# Mutating a minibinder against a CYTH domain-containing protein

The target was a CYTH domain-containing protein.

Target sequence: MSHLNVEFKARCHNLGQIRDILTIAYNANFHGLDHQIDTYFKPPNGRLKLREGNVENNLIYYERENKQGPKQSLVTLFDTQSANVRDLKEILTKSIGVLAVVDKIREIYFVDNVKFHLDQVKSLGNFVEVEALDKKGDIGREFLIRQCADFLKEFQIQEKDLISISYSNMLLELSKK

Starting binder sequence: MSDLDDRDEDREEFEELFLAHKKSIIKNQKVKVKRIKRSGDNNPEALEKVKKKMIKQLKILFKNKEKFLKRQ

Predicted complex (target, then binder):
Amino acid sequence: MSHLNVEFKARCHNLGQIRDILTIAYNANFHGLDHQIDTYFKPPNGRLKLREGNVENNLIYYERENKQGPKQSLVTLFDTQSANVRDLKEILTKSIGVLAVVDKIREIYFVDNVKFHLDQVKSLGNFVEVEALDKKGDIGREFLIRQCADFLKEFQIQEKDLISISYSNMLLELSKK
Amino acid sequence: MSDLDDRDEDREEFEELFLAHKKSIIKNQKVKVKRIKRSGDNNPEALEKVKKKMIKQLKILFKNKEKFLKRQ
Repeated sequence: MSHLNVEFKARCHNLGQIRDILTIAYNANFHGLDHQIDTYFKPPNGRLKLREGNVENNLIYYERENKQGPKQSLVTLFDTQSANVRDLKEILTKSIGVLAVVDKIREIYFVDNVKFHLDQVKSLGNFVEVEALDKKGDIGREFLIRQCADFLKEFQIQEKDLISISYSNMLLELSKK
Repeated sequence: MSDLDDRDEDREEFEELFLAHKKSIIKNQKVKVKRIKRSGDNNPEALEKVKKKMIKQLKILFKNKEKFLKRQ
């Protein structure tokens, strides 16, 4: 199943402040506290990762714009909740190789169609992600962009803290030191 | 340090966040109840809605911990 996202990622210096905004001011719906091990592979096209979590379990394919701030993604999910994930991971590891493994603890919230991630990422630090989702195709790209822009302002996120690259790429940059 | 120490560190981090989030859920419920009572409108429906949301969030959080421990 694929759908349109507009999203941004930013370094976060105070996750508690954002949590309070979401839970008190916006009465956000708490979805879960998820320890996620994301294994990134090396497909010939797009990006592919296997998410092993205590809340979310998916094989995830996506194509995303390369820019800072709110950006469009096309995402396809395959639910692995009931799958033999060990064998799937081995098959993908052997056939197309592993790029990186991202180990994080994620708090997941929703306000209507907008999904929020408060992330503590091993070796990288703390981040916030905001994903405006158009699952039914009845919202439109411009409105999703406006939703993201509004939350950038609400969370007082500075341009210097916006991140254009994936956690996997950040880890690869650290390993080259 | 051994690889087992890294595993214990991950467990400790998750447990610390679990406890912090549990306290936050309870605190937020208390804040919302105080706001309802200060408005002079002790609407039983509004108070019950806040209680039900707290219970739902705590059930989700405890289920998350249970699943995390099974993966360890």

Nothing was measured in the laboratory: all structures and effects on binding are computational predictions.

## Around target Phe30 and Leu33

In round 1, introducing Ser24 to Val, Asn28 to Gly and Gln57 to Ala into the binder greatly decreased its predicted affinity. In the parent (the best design so far, and the basis for each round), Ser24 and Asn28 lay in the first helix. Ser24 grazed target Arg19, while Asn28 hydrogen-bonded to target Thr23 and rested against Ile24. Gln57, in the second helix, packed against target Phe30. The variant could not be placed reliably, and no single mutation could be blamed.

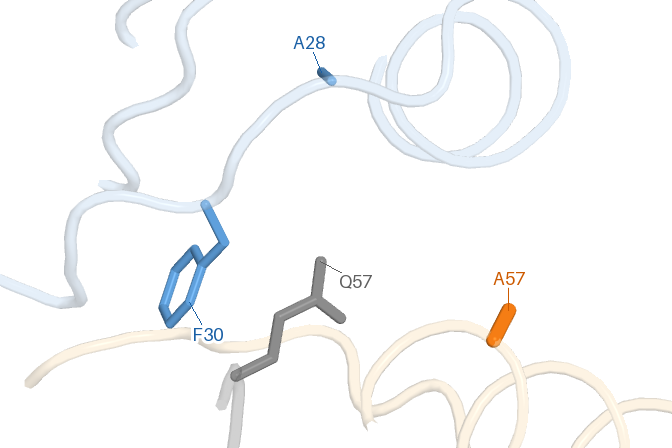
Gln57 to Ala, overlaid on the parent's pose near target Ala28 and Phe30, with the old side chain gray, the new one orange and target residues blue. In every panel, a dashed line is a polar contact in that particular model; the discussion ignores those that don't recur across predictions.

Round 2 modified the binder through Ser24 to Gln and Ile60 to Tyr, and its predicted affinity fell. Gln24 reached target Arg19 and hydrogen-bonded to Asp20 and Thr23. Tyr60 extended isoleucine's contact with target Phe30 to His31 and Gly32, bonding to the His31 backbone. Binder Asn64 lost its packing against target Leu33, but the largely added contacts did not explain the decline.

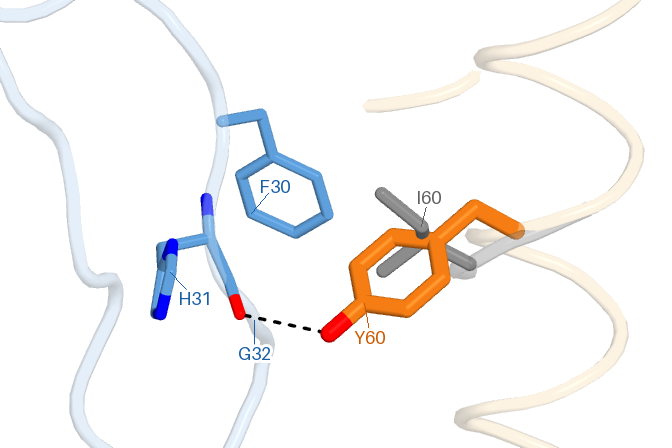
Ile60 to Tyr beside target Phe30, His31 and Gly32.

In round 3, the variant with Phe18 to Ser and Leu61 to Trp likely engaged the target far more weakly. Binder Phe18 had only brushed target Leu33, whereas Leu61 had packed against both Phe30 and Leu33. No dependable pose emerged. Tryptophan may have been too large for that space, or losing Phe18 may have loosened the binder's own fold.

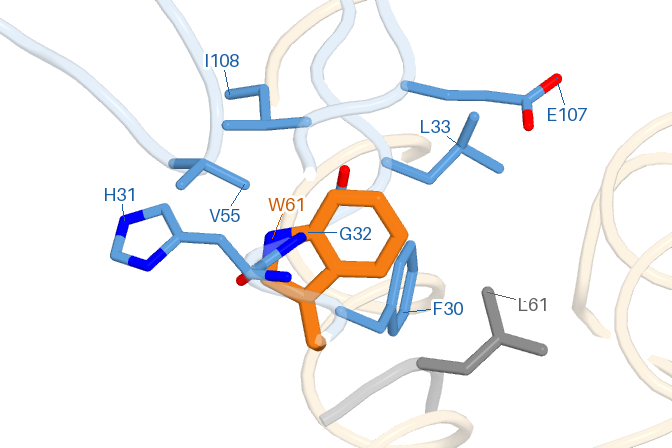
Leu61 to Trp, overlaid on the parent's pose near target Phe30, Leu33 and their neighbours.

In round 4, the Phe14 to Tyr change was predicted to help binding. This first-helix ring kept its packing against target Leu33, His35 and Ile105, and gained hydrogen bonds to the Leu33 backbone and Asn54. Tyrosine probably suited the site because its hydroxyl found polar partners without disturbing the ring's fit. Elsewhere, binder His21 gained a hydrogen bond to target Glu107, and Asn64 stopped packing against target Leu33. The variant became the parent.

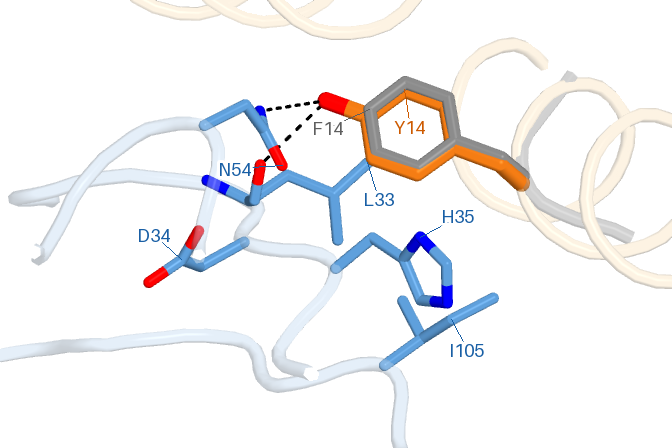
Phe14 to Tyr among target Leu33, Asp34, His35, Asn54 and Ile105.

## The target's strands and adjoining loops

In round 5, introducing Leu17 to Gly, His21 to Gln and Asn28 to Asp sharply decreased the predicted affinity. Binder Leu17 had covered target Leu33, Ile105 and Gln120, and His21 had packed against target Phe30 and bonded to Glu107 and Tyr109. The model found no convincing pose. Glycine removes a side chain and tends to destabilize helices, but its effect could not be separated from the other two.

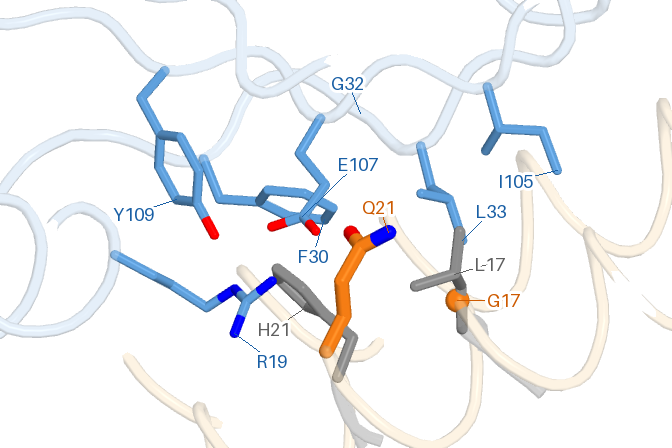
His21 to Gln and Leu17 to Gly, overlaid on the parent's pose near target Phe30, Leu33, Ile105, Glu107 and Tyr109.

Round 6 altered the binder through Glu13 to Tyr, Ile60 to Asn and Gln72 to Thr, and its computed affinity fell steeply. Tyr13 turned a glancing contact with target Ile105 into packing against Ile105 and Gln120, with a hydrogen bond to the latter. Thr72 lost a faint contact with target His35. Asn60 bonded to the target's His31 backbone but gave up Phe30, and uncovering that nonpolar ring may have been the main cost.

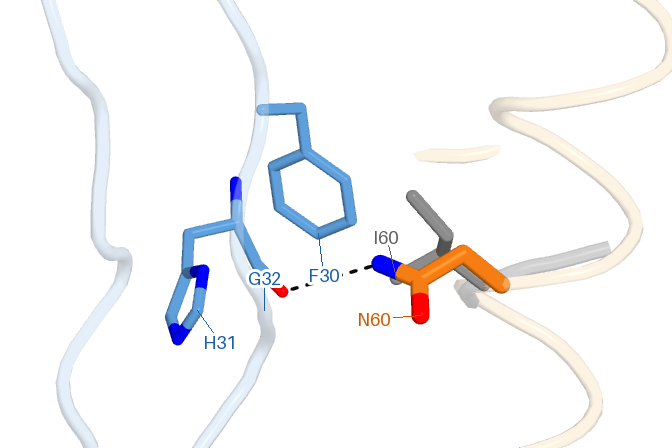
Ile60 to Asn beside target Phe30, His31 and Gly32.

In round 7, engagement likely faded badly for the variant with Ser24 to Gly and Asn64 to Asp. In the parent, Ser24 lay lightly against target Arg19. Asn64, in the second helix, bonded to the target's Leu33 backbone, used its own backbone to bond to Asn54, and packed against Val55. With no trustworthy pose, the contacts could not show which mutation mattered.

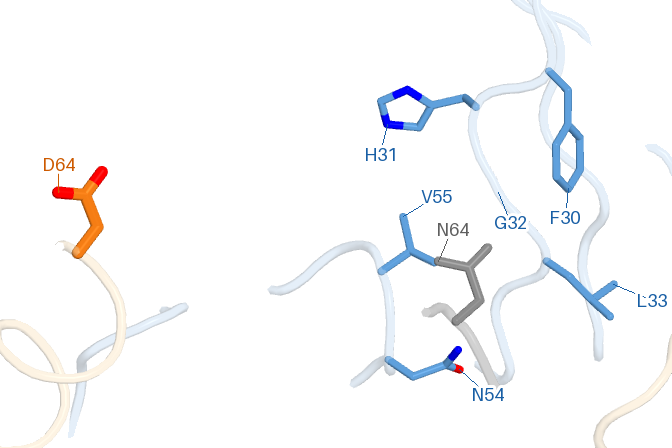
Asn64 to Asp, overlaid on the parent's pose near target Leu33, Asn54 and Val55.

In round 8, the Asp6 to Tyr change was predicted to be neutral for binding, and the parent stayed. Both side chains, near the start of the first helix, only skimmed target Lys122, suggesting that this position contributed little.

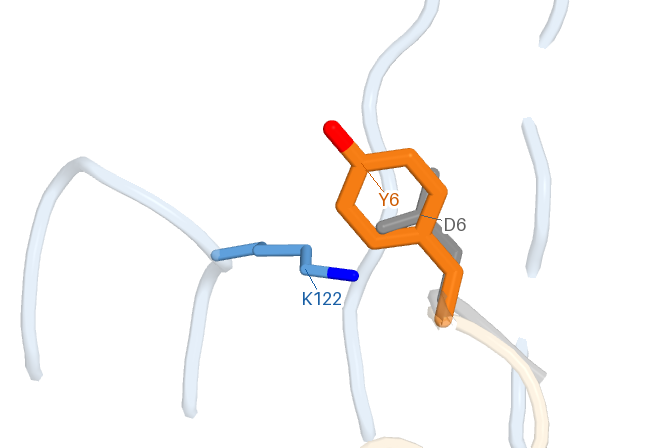
Asp6 to Tyr near target Lys122.

In round 9, introducing Leu17 to Ala and Gln57 to Glu increased the predicted affinity. Ala17 kept target Leu33 but no longer reached Ile105 or Gln120, while Glu57 packed against target Phe30 as glutamine had. Binder Tyr14 also lost target Ile105, and Arg71 lost a bond to the target's Glu52 backbone. These losses did not explain the gain, although a small, helix-favoring alanine may have let the binder settle more comfortably. Both mutations were carried forward.

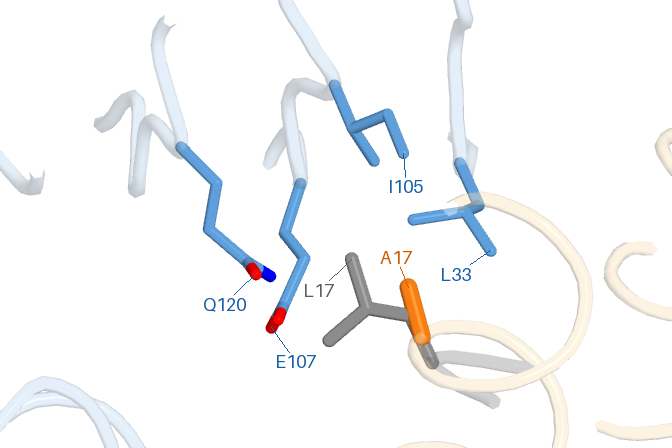
Leu17 to Ala near target Leu33, Ile105, Glu107 and Gln120.

## Target Asn54 and the surface across to Tyr109

Round 10 modified the binder through Lys67 to Asn, and its predicted affinity held steady. Either side chain, late in the second helix, made only slight contact with target Asn54, so the charge seemed dispensable. Binder Val31 picked up packing against target Ile24, but the parent was retained.

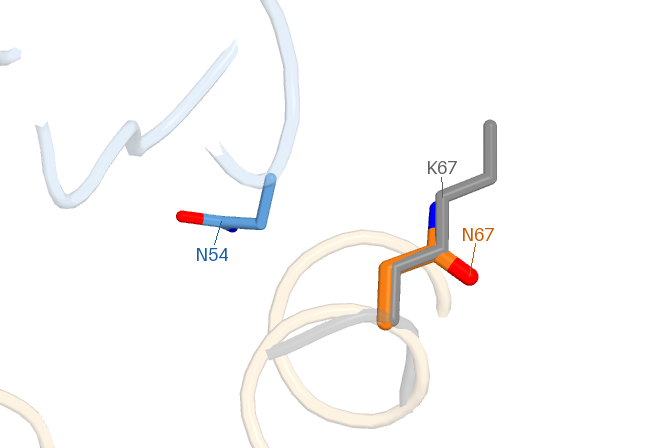
Lys67 to Asn near target Asn54.

In round 11, the variant with Ile60 to Arg, Asn64 to Asp and Lys67 to Asn likely lost much of its engagement. No reliable pose was found. Asn67 alone had been harmless, which pointed toward the other two mutations. Arg60 put a long, charged side chain where isoleucine had covered target Phe30, a plausible mismatch, though it was not tested alone.

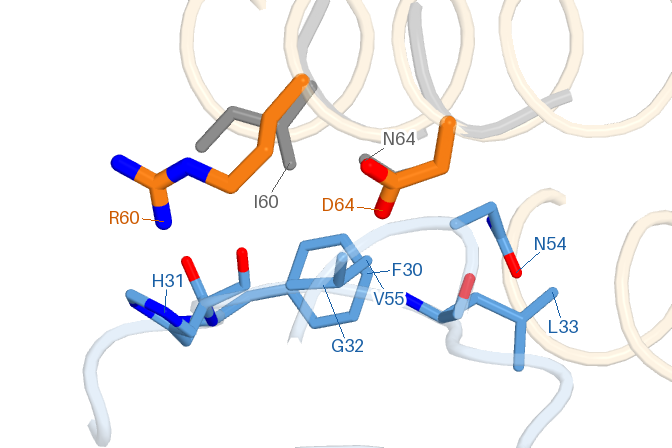
Asn64 to Asp and Ile60 to Arg, overlaid on the parent's pose near target Phe30, Leu33, Asn54 and Val55.

In round 12, the combined change of Ala17 to Met, His21 to Tyr and Lys67 to Asn was predicted to hurt binding. Met17 reached beyond target Leu33 to Ile105, Glu107 and Gln120. Tyr21 packed against target Arg19, Phe30 and Tyr109 but lacked histidine's hydrogen bonds, and Asn67 remained marginal. The extra bulk at binder positions 17 and 21 may have fitted poorly against the target's strands.

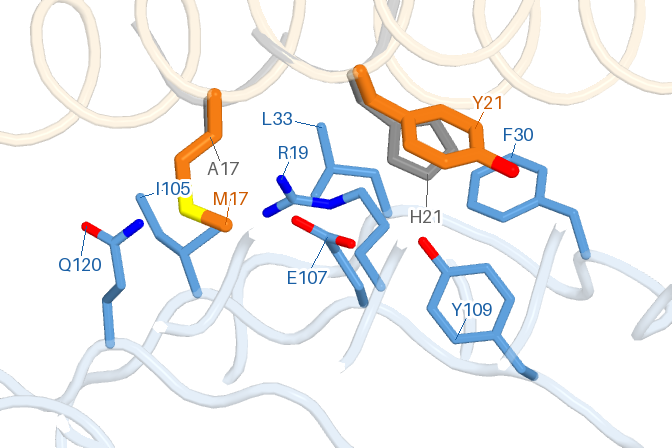
His21 to Tyr and Ala17 to Met near target Arg19, Phe30, Leu33, Ile105, Glu107, Tyr109 and Gln120.

In round 13, introducing Asp8 to Ala, Leu19 to Glu and His21 to Val increased the computed affinity. Binder positions 8 and 19 had no lasting target contact before or after. Val21 packed against target Phe30 and Glu107, giving up histidine's bonds to Glu107 and Tyr109. Meanwhile, binder Ser24 settled against target Arg19, and Glu57 and Arg71 bonded to the target backbone at Phe30 and Glu52, respectively, though Lys53 stopped packing against target Asn27. Compact valine may have allowed a closer fit, but the other mutations could have helped the binder's helix. All three entered the parent.

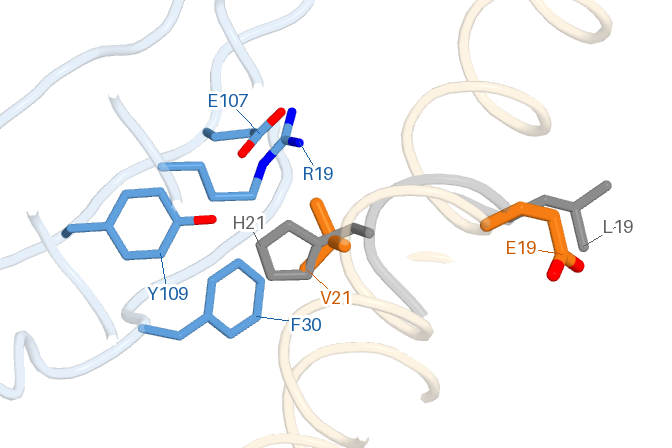
His21 to Val and Leu19 to Glu, with target Arg19, Phe30, Glu107 and Tyr109.

## From the target's helix to its Asn54 loop

Round 14 changed the binder through Phe18 to Leu, Lys27 to Glu and Leu61 to Lys, and its predicted affinity fell sharply. Leu18 packed against target Leu33, but Glu27 lost lysine's salt bridge to target Asp20. Lys61 left target Phe30 and Leu33 and only grazed Asn29. The pose shifted, also breaking the salt bridge between binder Asp10 and target Lys122. Reversing a paired charge and putting a charge on a nonpolar patch were both plausible causes.

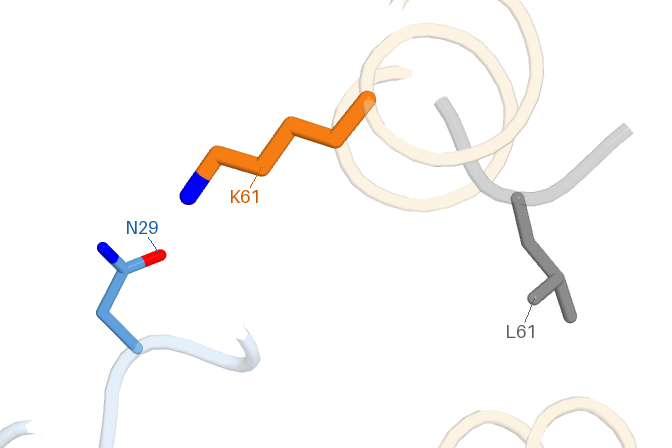
Leu61 to Lys near target Asn29, with the parent overlaid on the new pose.

In round 15, the Asn64 to Asp variant's engagement likely remained steady, and the parent stood. Asp64 preserved the contacts with target Leu33, Asn54 and Val55, as its similar shape would allow, and binder Lys67 gained packing against Asn54. This cast suspicion on Gly24 in round 7 and Arg60 in round 11, although those rounds had different parents.

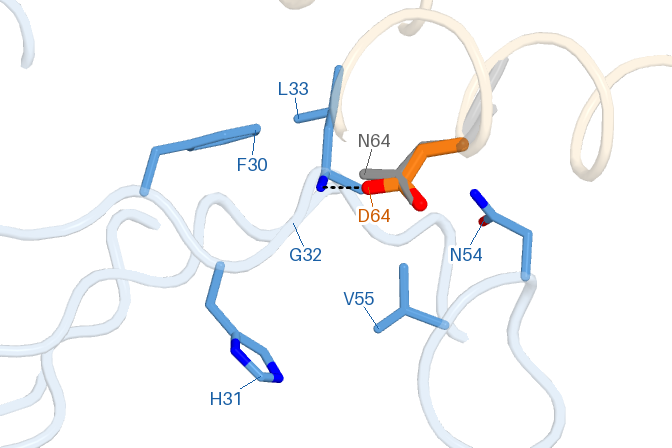
Asn64 to Asp beside target Leu33, Asn54 and Val55.

In round 16, the paired change of Ser2 to Lys and Asn28 to Gly was neutral for predicted binding and was not kept. Lys2 made a salt bridge to target Asp103, which serine had not reached, but approached the like-charged Lys122. Gly28 lost the hydrogen bond and most of the packing at target Thr23 and Ile24. Binder Ser24 and Val31 took up contacts with those residues, perhaps compensating.

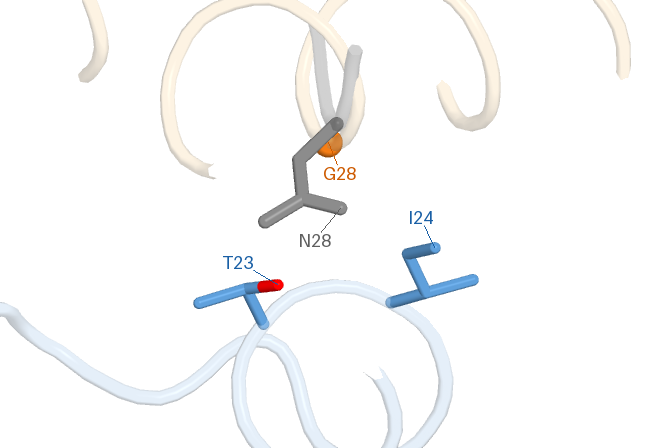
Asn28 to Gly beside target Thr23 and Ile24.

## The whole interface

The best design came from round 13. It had a confidently modelled interface and was predicted to bind far better than the start. It carried Asp8 to Ala, Phe14 to Tyr, Leu17 to Ala, Leu19 to Glu, His21 to Val and Gln57 to Glu.

Final binder sequence: MSDLDDRAEDREEYEEAFEAVKKSIIKNQKVKVKRIKRSGDNNPEALEKVKKKMIKELKILFKNKEKFLKRQ

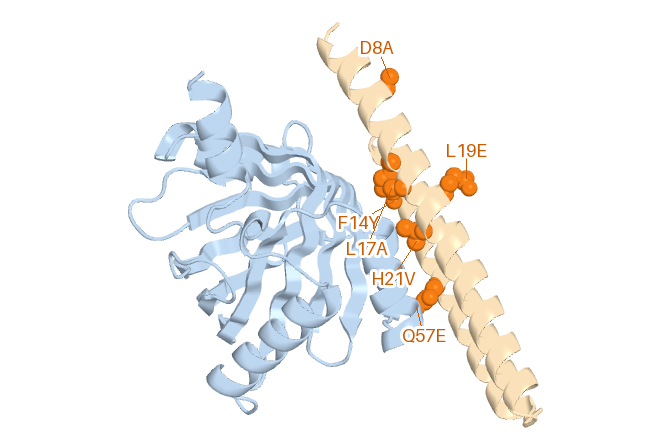
The final complex, with the target pale blue, the binder pale orange and side chains that differ from the start as orange spheres.

The predictions favored close nonpolar cover of target Phe30 and Leu33, supplied by binder Ile60 and Leu61 alongside small side chains at 17 and 21. Tyrosine at binder position 14, combining ring packing with hydrogen bonds, was the only improvement shown in isolation. Around this center, binder Lys53, Glu57, Asn64 and Arg71 bonded to the target backbone, Phe68 packed against target His35 and Asn54, and Asp10 and Lys27 paired with target Lys122 and Asp20. Binder positions 6 and 67 tolerated the substitutions tried, and 64 accepted aspartate.

The predictions disfavored designs with polar, charged or bulky aromatic replacements at binder positions 60 and 61, added bulk at 17 and 21, a replaced Ser24 or a reversed charge at 27, though each came with other mutations. Overall, they favored a snug fit on the Phe30 and Leu33 patch over simply adding contacts.